A minibinder against a Peptidase M23 domain-containing protein

The binder covered a patch of beta strands and adjoining loops on a Peptidase M23 domain-containing protein from Actinomycetes, a surface where valine, leucine and proline lay among glycines and polar residues. Every structure and outcome here was computed rather than measured, with changes in binding taken from how a structure prediction model rated each variant's interface.

Target sequence: MLLVVPSAPASGAPPTSTAQRVDVPPTTARYGWPLRPVPRVAERFRAPSQRWTAGHRGTDLVGTPGQEVLAARDGVVAFAGPLAGRGVVSVLHPDGLRTTYEPVTATVAVGDLVTRGATLGTLEPGHAGCPAAACLHWGVRRGEADYLDPLVLVGPGRVRLLPAPPRWPW

Starting binder, 83 residues: MMIVLTEKFRFEMKELGGNLVVFSAKVYDRKTGKELVRAFVMVNSDGYIQAFVVQNNGVSREDWRYIKRELKRIVREYRAARQ

Folding the sequences together gives this model.
Amino acid sequence: MLLVVPSAPASGAPPTSTAQRVDVPPTTARYGWPLRPVPRVAERFRAPSQRWTAGHRGTDLVGTPGQEVLAARDGVVAFAGPLAGRGVVSVLHPDGLRTTYEPVTATVAVGDLVTRGATLGTLEPGHAGCPAAACLHWGVRRGEADYLDPLVLVGPGRVRLLPAPPRWPW
Amino acid sequence: MMIVLTEKFRFEMKELGGNLVVFSAKVYDRKTGKELVRAFVMVNSDGYIQAFVVQNNGVSREDWRYIKRELKRIVREYRAARQ
């Protein structure tokens, strides 16, 4: 049962051949809202003032208790279960982002593959500072501590990804 | 199931299947057999490889850096060997 993988590096990485850029229609955005229909924003993202604070930084979205909470994009469930008395789910995405959803009673388990819009669980009441019966705290980060504004992913101006020349794999 | 041994660690890795290229990983202390780390290793559509810790059972910062690097190398070499 012992196997040592040869150390030969992968040298066949494809070079950038020819890149054709195509306008990305607004309806092909990679991320969707984690609540349906599009929720009201109760509190916006604010960058943390200190590293390693106890909470997650994200945006608070108005919902109702028991509302289905949806995966914002395809990925793998990295966490699902109670944390400090409330349910938390997080999903790792193929672009290197991680989304976090709380408070959520999970109906998924760590290691599950999900698609965008798949149900992760149901929204719990009790999010601190929520002006409604329930709010979903929705967080997005790159790596371990680089928090991003989730509204950039789904915001009102669906940003076309026509940047300076990207290198698309194929 | 892949099993890879290094001087200090035993890596057990499994590709999860589906449309995403994701591996689950468990890392054990080779001498004691204790489970040290659970992680996922994901290959992005651009070919970049990222490792994400799910559980860390007291692994030092130095050992975690080594483990993370090795997880990525194992996946990279596994994929290269299948080309």

At the start, the binder's strands set V22, F40, M42 and F52 against the area around target V76 and L92. Binder L20 lay over target D74, G75 and P94, and binder N44 hydrogen-bonded to the backbone of that proline. Each edit was made to the running best binder and judged against it.

The first variant, G to F at position 17, was far less likely to bind, by the model. This loop glycine had only grazed target L113, and the variant could not be placed reliably. The loop may have needed glycine's backbone freedom, or lacked room for a ring.

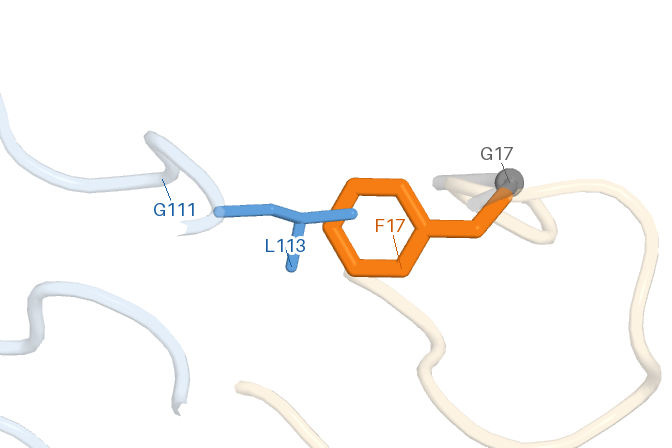
G to F at position 17, overlaid on the earlier pose near target G111 and L113, with the old residue gray, the new one orange and target residues blue. Throughout, dashed lines are the polar contacts of just the one model drawn; the description keeps to bonds found in a majority of the models.

L to K at position 20 lowered the predicted likelihood of binding. The leucine had reached from a loop onto target D74, G75 and P94, whereas lysine gave no dependable pose. Any attraction to D74 apparently failed to replace the nonpolar packing.

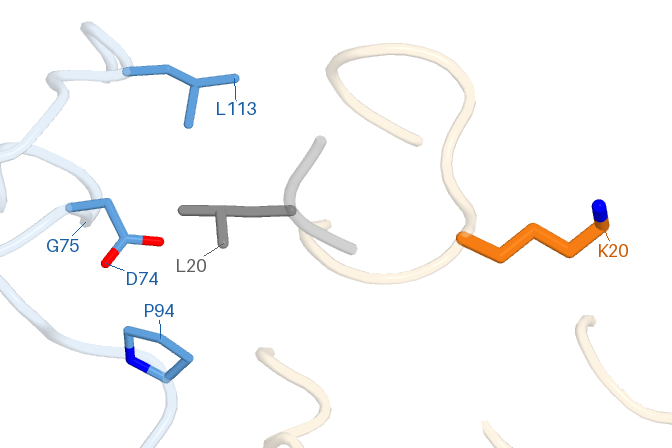
L to K at position 20, overlaid on the earlier pose with target D74, G75, P94 and L113.

With A to L at position 80, the model found binding about as likely as before. The pose moved, but neither side chain at this helix position kept in contact with the target.

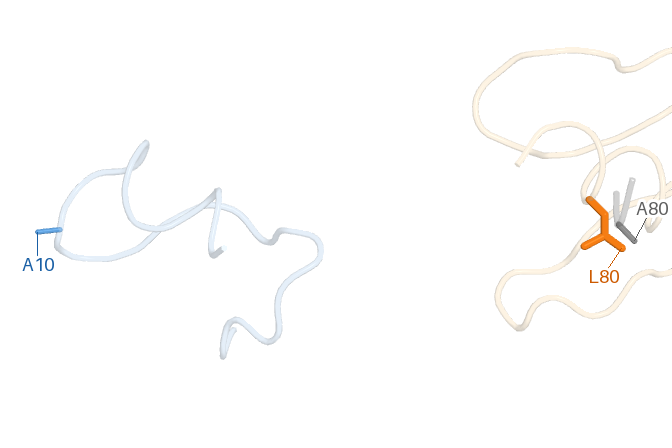
A to L at position 80, with target A10.

D to F at position 46 also left the prediction essentially unchanged. Neither residue at this loop site engaged the target steadily, though the binder shifted and its N44 stopped packing against target P94.

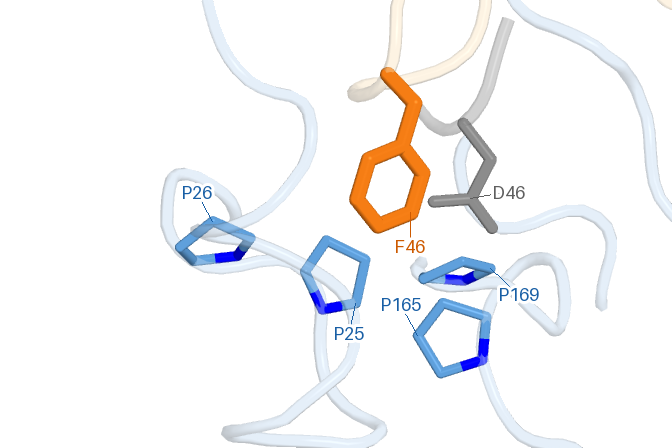
D to F at position 46, with target P25, P26, P165 and P169.

The variant with L to K at position 16 was, by the model, about equally likely to bind. The loop leucine had brushed target V76, G111 and L113, while lysine rested against G111 and hydrogen-bonded to its backbone. In the shifted pose binder L20 lost its packing with target P94, which may have offset the gain.

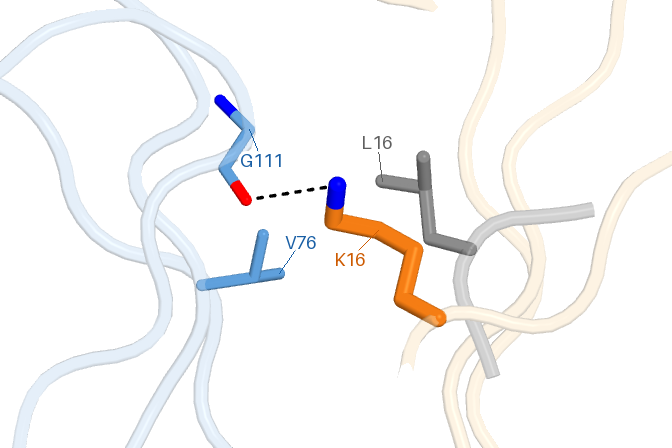
L to K at position 16, with target V76 and G111.

L to M at position 20 made no appreciable difference to predicted binding. Despite some movement of the binder, methionine covered target D74, G75 and P94 as leucine had, consistent with their similar size and nonpolar character.

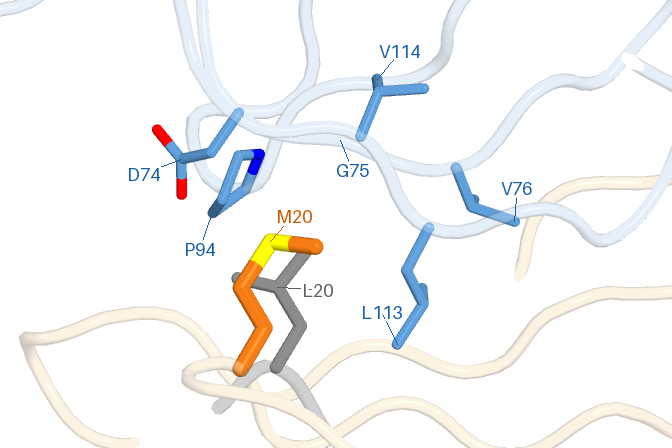
L to M at position 20, among target residues including D74, G75 and P94.

The model rated M to W at position 42 less likely to bind. From its strand, methionine had fitted against target V76, L92, H93 and P94. The tryptophan variant had no trustworthy pose, perhaps because a broad, rigid ring could not follow the contour that a flexible chain had.

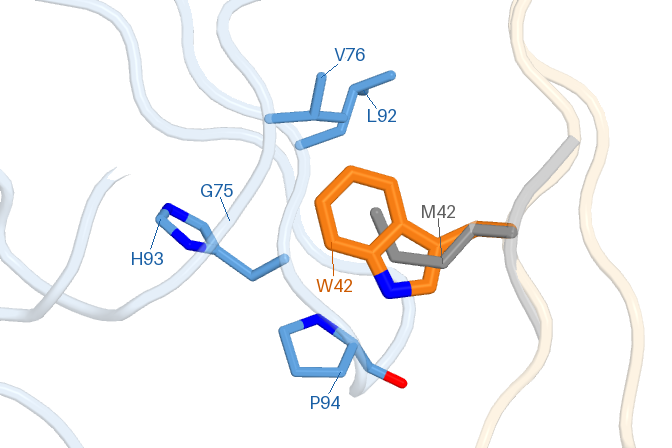
M to W at position 42, overlaid on the earlier pose with target V76, L92, H93 and P94.

L to G at position 20 made binding far less likely in the model. Glycine offered no side chain to cover target D74, G75 and P94, and the binder's placement became uncertain. Taken with lysine and methionine, this suggested a need for nonpolar bulk here.

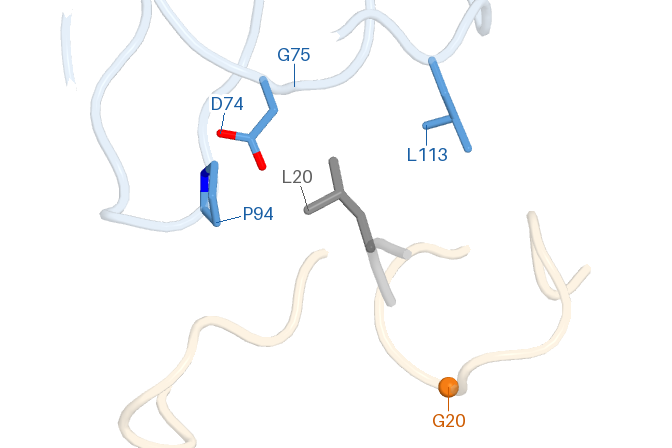
L to G at position 20, overlaid on the earlier pose with target D74, G75, P94 and L113.

After L to F at position 16, the predicted chance of binding fell sharply. Leucine's light contacts with target V76, G111 and L113 gave way to no reliable pose. Since lysine had been tolerated, the ring's width and rigidity were plausible causes.

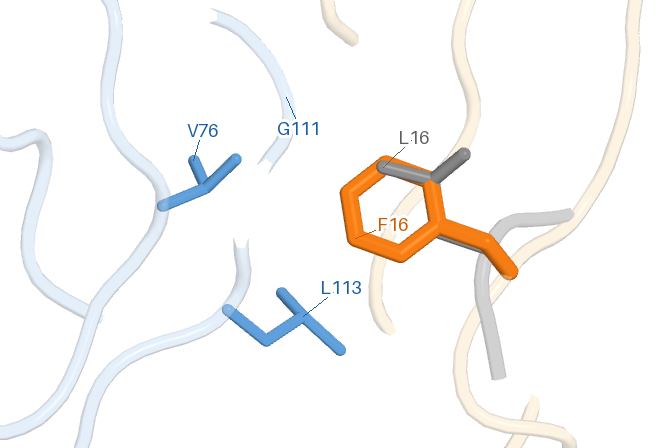
L to F at position 16, overlaid on the earlier pose with target V76, G111 and L113.

S to D at position 45 gave a variant more likely to bind, by the model. The loop serine had scarcely reached target P94. In an adjusted pose, aspartate formed salt bridges with target R30 and R73, packed against P94 and shared a backbone-to-backbone hydrogen bond with it. Pairing a carboxylate with these arginines probably anchored the edge of the nonpolar patch. This variant replaced the start as the running best.

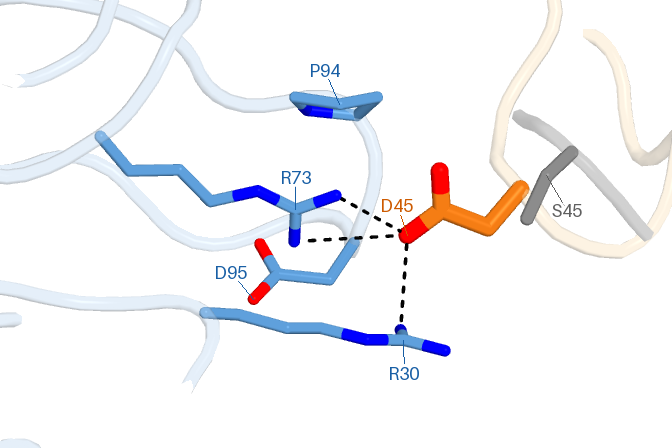
S to D at position 45, with target R30, R73, P94 and D95.

On that background, L to Y at position 20 was predicted to be less likely to bind. Tyrosine kept leucine's contacts with target D74, G75 and P94 and added a hydrogen bond to the G75 backbone. The pose shifted, however, and accommodating the ring may have cost more than the bond returned.

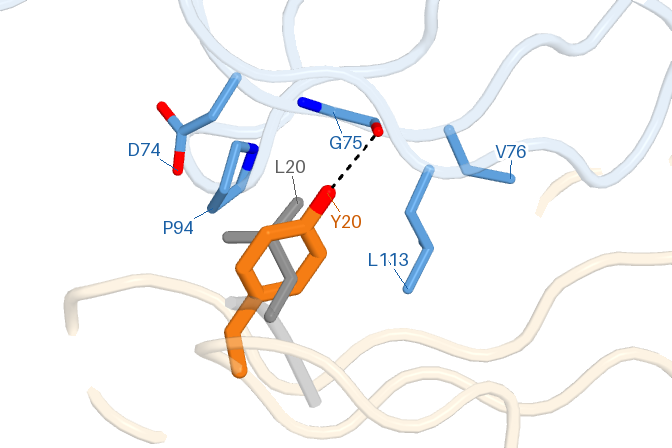
L to Y at position 20 near target D74, G75 and P94, with the old binder overlaid on the new pose.

F to M at position 52 reduced the modelled likelihood of binding. The strand phenylalanine had rested on target L92. As the binder moved, methionine reached target A78 and R98 as well, and binder Q50 gained a hydrogen bond to the backbone of target H93. These added contacts did not explain the decline.

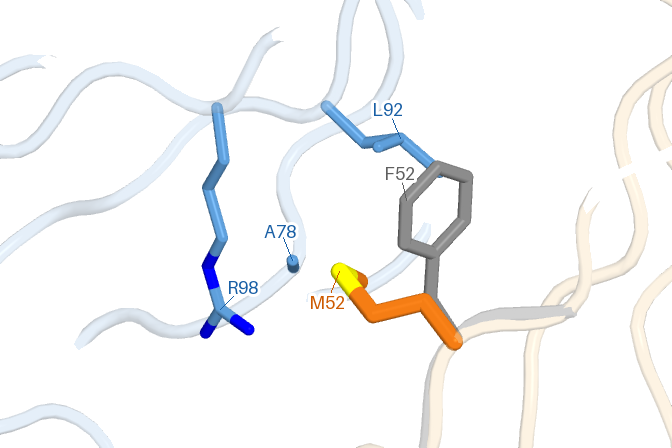
F to M at position 52 near target A78, L92 and R98, with the old binder overlaid on the new pose.

Q to M at position 50 left binding about as likely, by the model. Glutamine on this strand had skimmed target G96, while methionine packed against both P94 and G96. Binder D45 lost its own packing with target P94, so the edit may simply have traded contacts.

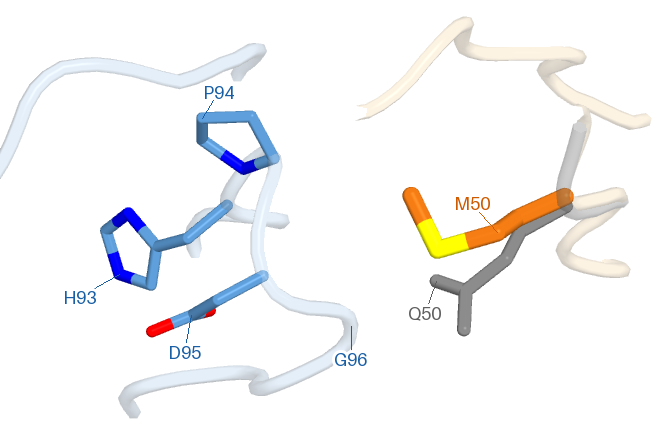
Q to M at position 50 near target H93, P94, D95 and G96, with the old binder overlaid on the new pose.

The model judged N to D at position 44 more likely to bind. Asparagine on this strand had packed against target P94, which aspartate hardly touched, and the shifted pose brought binder D45 near the like charge of target D95. Neither change accounted for the gain. The edit was carried forward alongside D45.

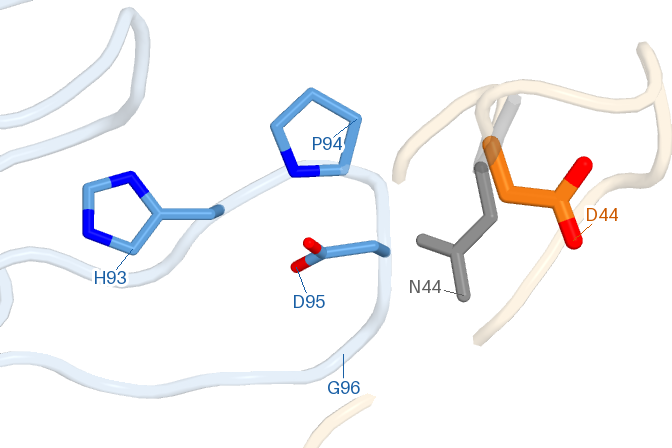
N to D at position 44, with target H93, P94, D95 and G96.

V to K at position 53 raised the predicted likelihood of binding. Both residues at this strand position hydrogen-bonded to target R98 through their backbone, while the pose moved and binder L16 lost its packing with target L113. Longer-range attraction to target E144 was conceivable, but no salt bridge appeared and the contacts left the gain unexplained. K53 joined D44 and D45 in the running best.

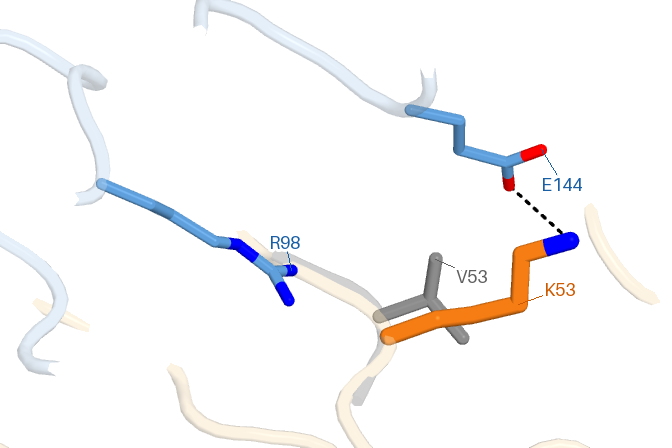
V to K at position 53, with target R98 and E144.

With F to N at position 52, predicted binding held about level, and the running best kept its phenylalanine. The ring had lain against target L92 and G96, whereas asparagine retained only L92. An aromatic side chain therefore seemed dispensable here.

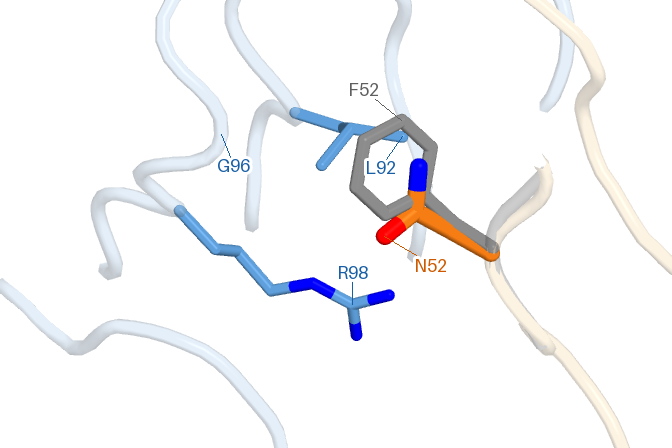
F to N at position 52, with target L92, G96 and R98.

V to G at position 43 was far less likely to bind, by the model. Both residues made only glancing contact with target P94, but the binder shifted. Its L20 came off target D74, and its D45 lost both the packing and the backbone hydrogen bond with target P94 while settling against target R30. Valine favors strands, and probably braced the segment that presented D45.

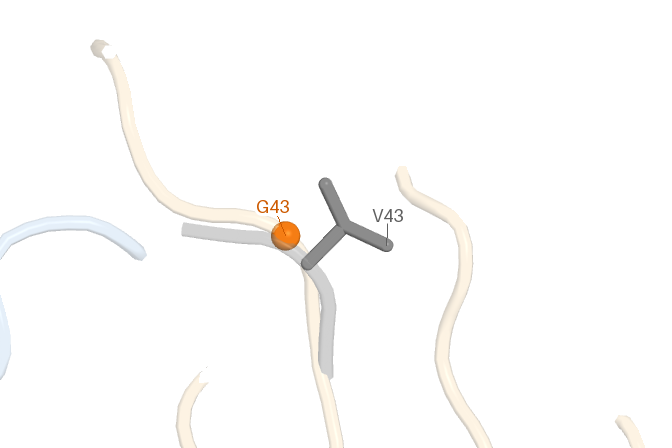
V to G at position 43, with no target residue near enough to be drawn.

F to M at position 52, now in a binder carrying D44 and K53, made modelled binding far less likely. Where phenylalanine had met target L92 and G96, methionine held no lasting contact, and the binder took a different pose. Because asparagine had been tolerated, loss of the ring alone was an insufficient explanation; methionine may instead have encouraged other docking arrangements.

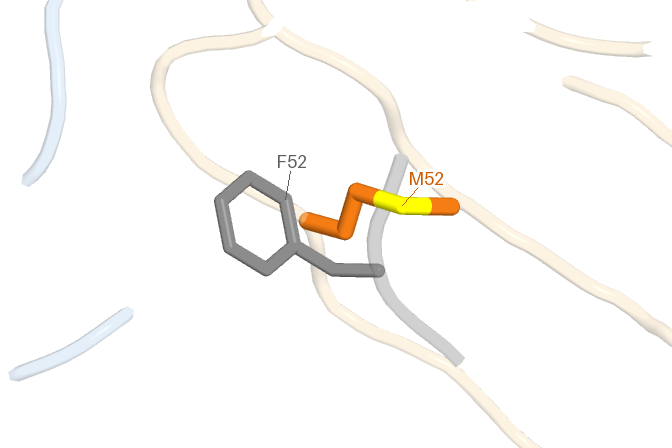
F to M at position 52, with the old binder overlaid on the new pose and no target residue near enough to be drawn.

The best design overall combined S to D at position 45, N to D at position 44 and V to K at position 53. By the model it was far more likely to bind than the start, and its interface was predicted with confidence.

Final binder: MMIVLTEKFRFEMKELGGNLVVFSAKVYDRKTGKELVRAFVMVDDDGYIQAFKVQNNGVSREDWRYIKRELKRIVREYRAARQ

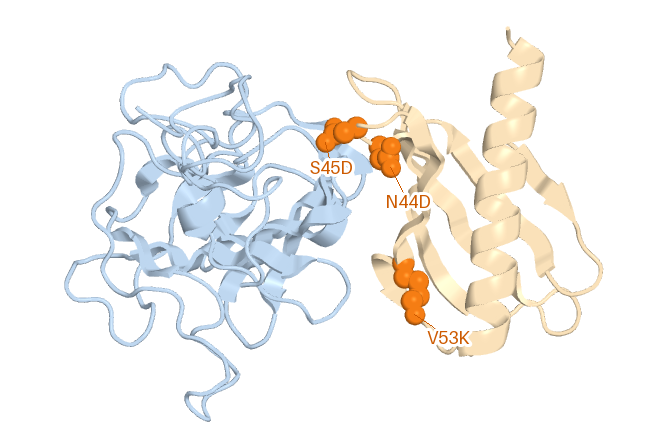
The whole final complex, with the target pale blue, the binder pale orange and side chains that differ from the start as orange spheres.

Against this target, the predictions favored a nonpolar center with polar contacts at its edge. Binder V22, F40 and M42 covered the surface around target V76 and L92, although V22 and F40 were never varied. Position 20 did best with a medium-sized nonpolar chain, leucine or methionine, over target D74, G75 and P94. Aspartate at position 45 paired with target R30 and R73, and phenylalanine or asparagine at position 52 met target L92. Aspartate at 44 and lysine at 53 were also preferred, for reasons the contacts did not reveal.

The predictions disfavored the aromatic replacements tried at binder positions 16, 17, 20 and 42, lysine or glycine at 20, and methionine at 52. They also favored keeping G17 and V43, residues that scarcely met the target but may have held their neighbors in place against it.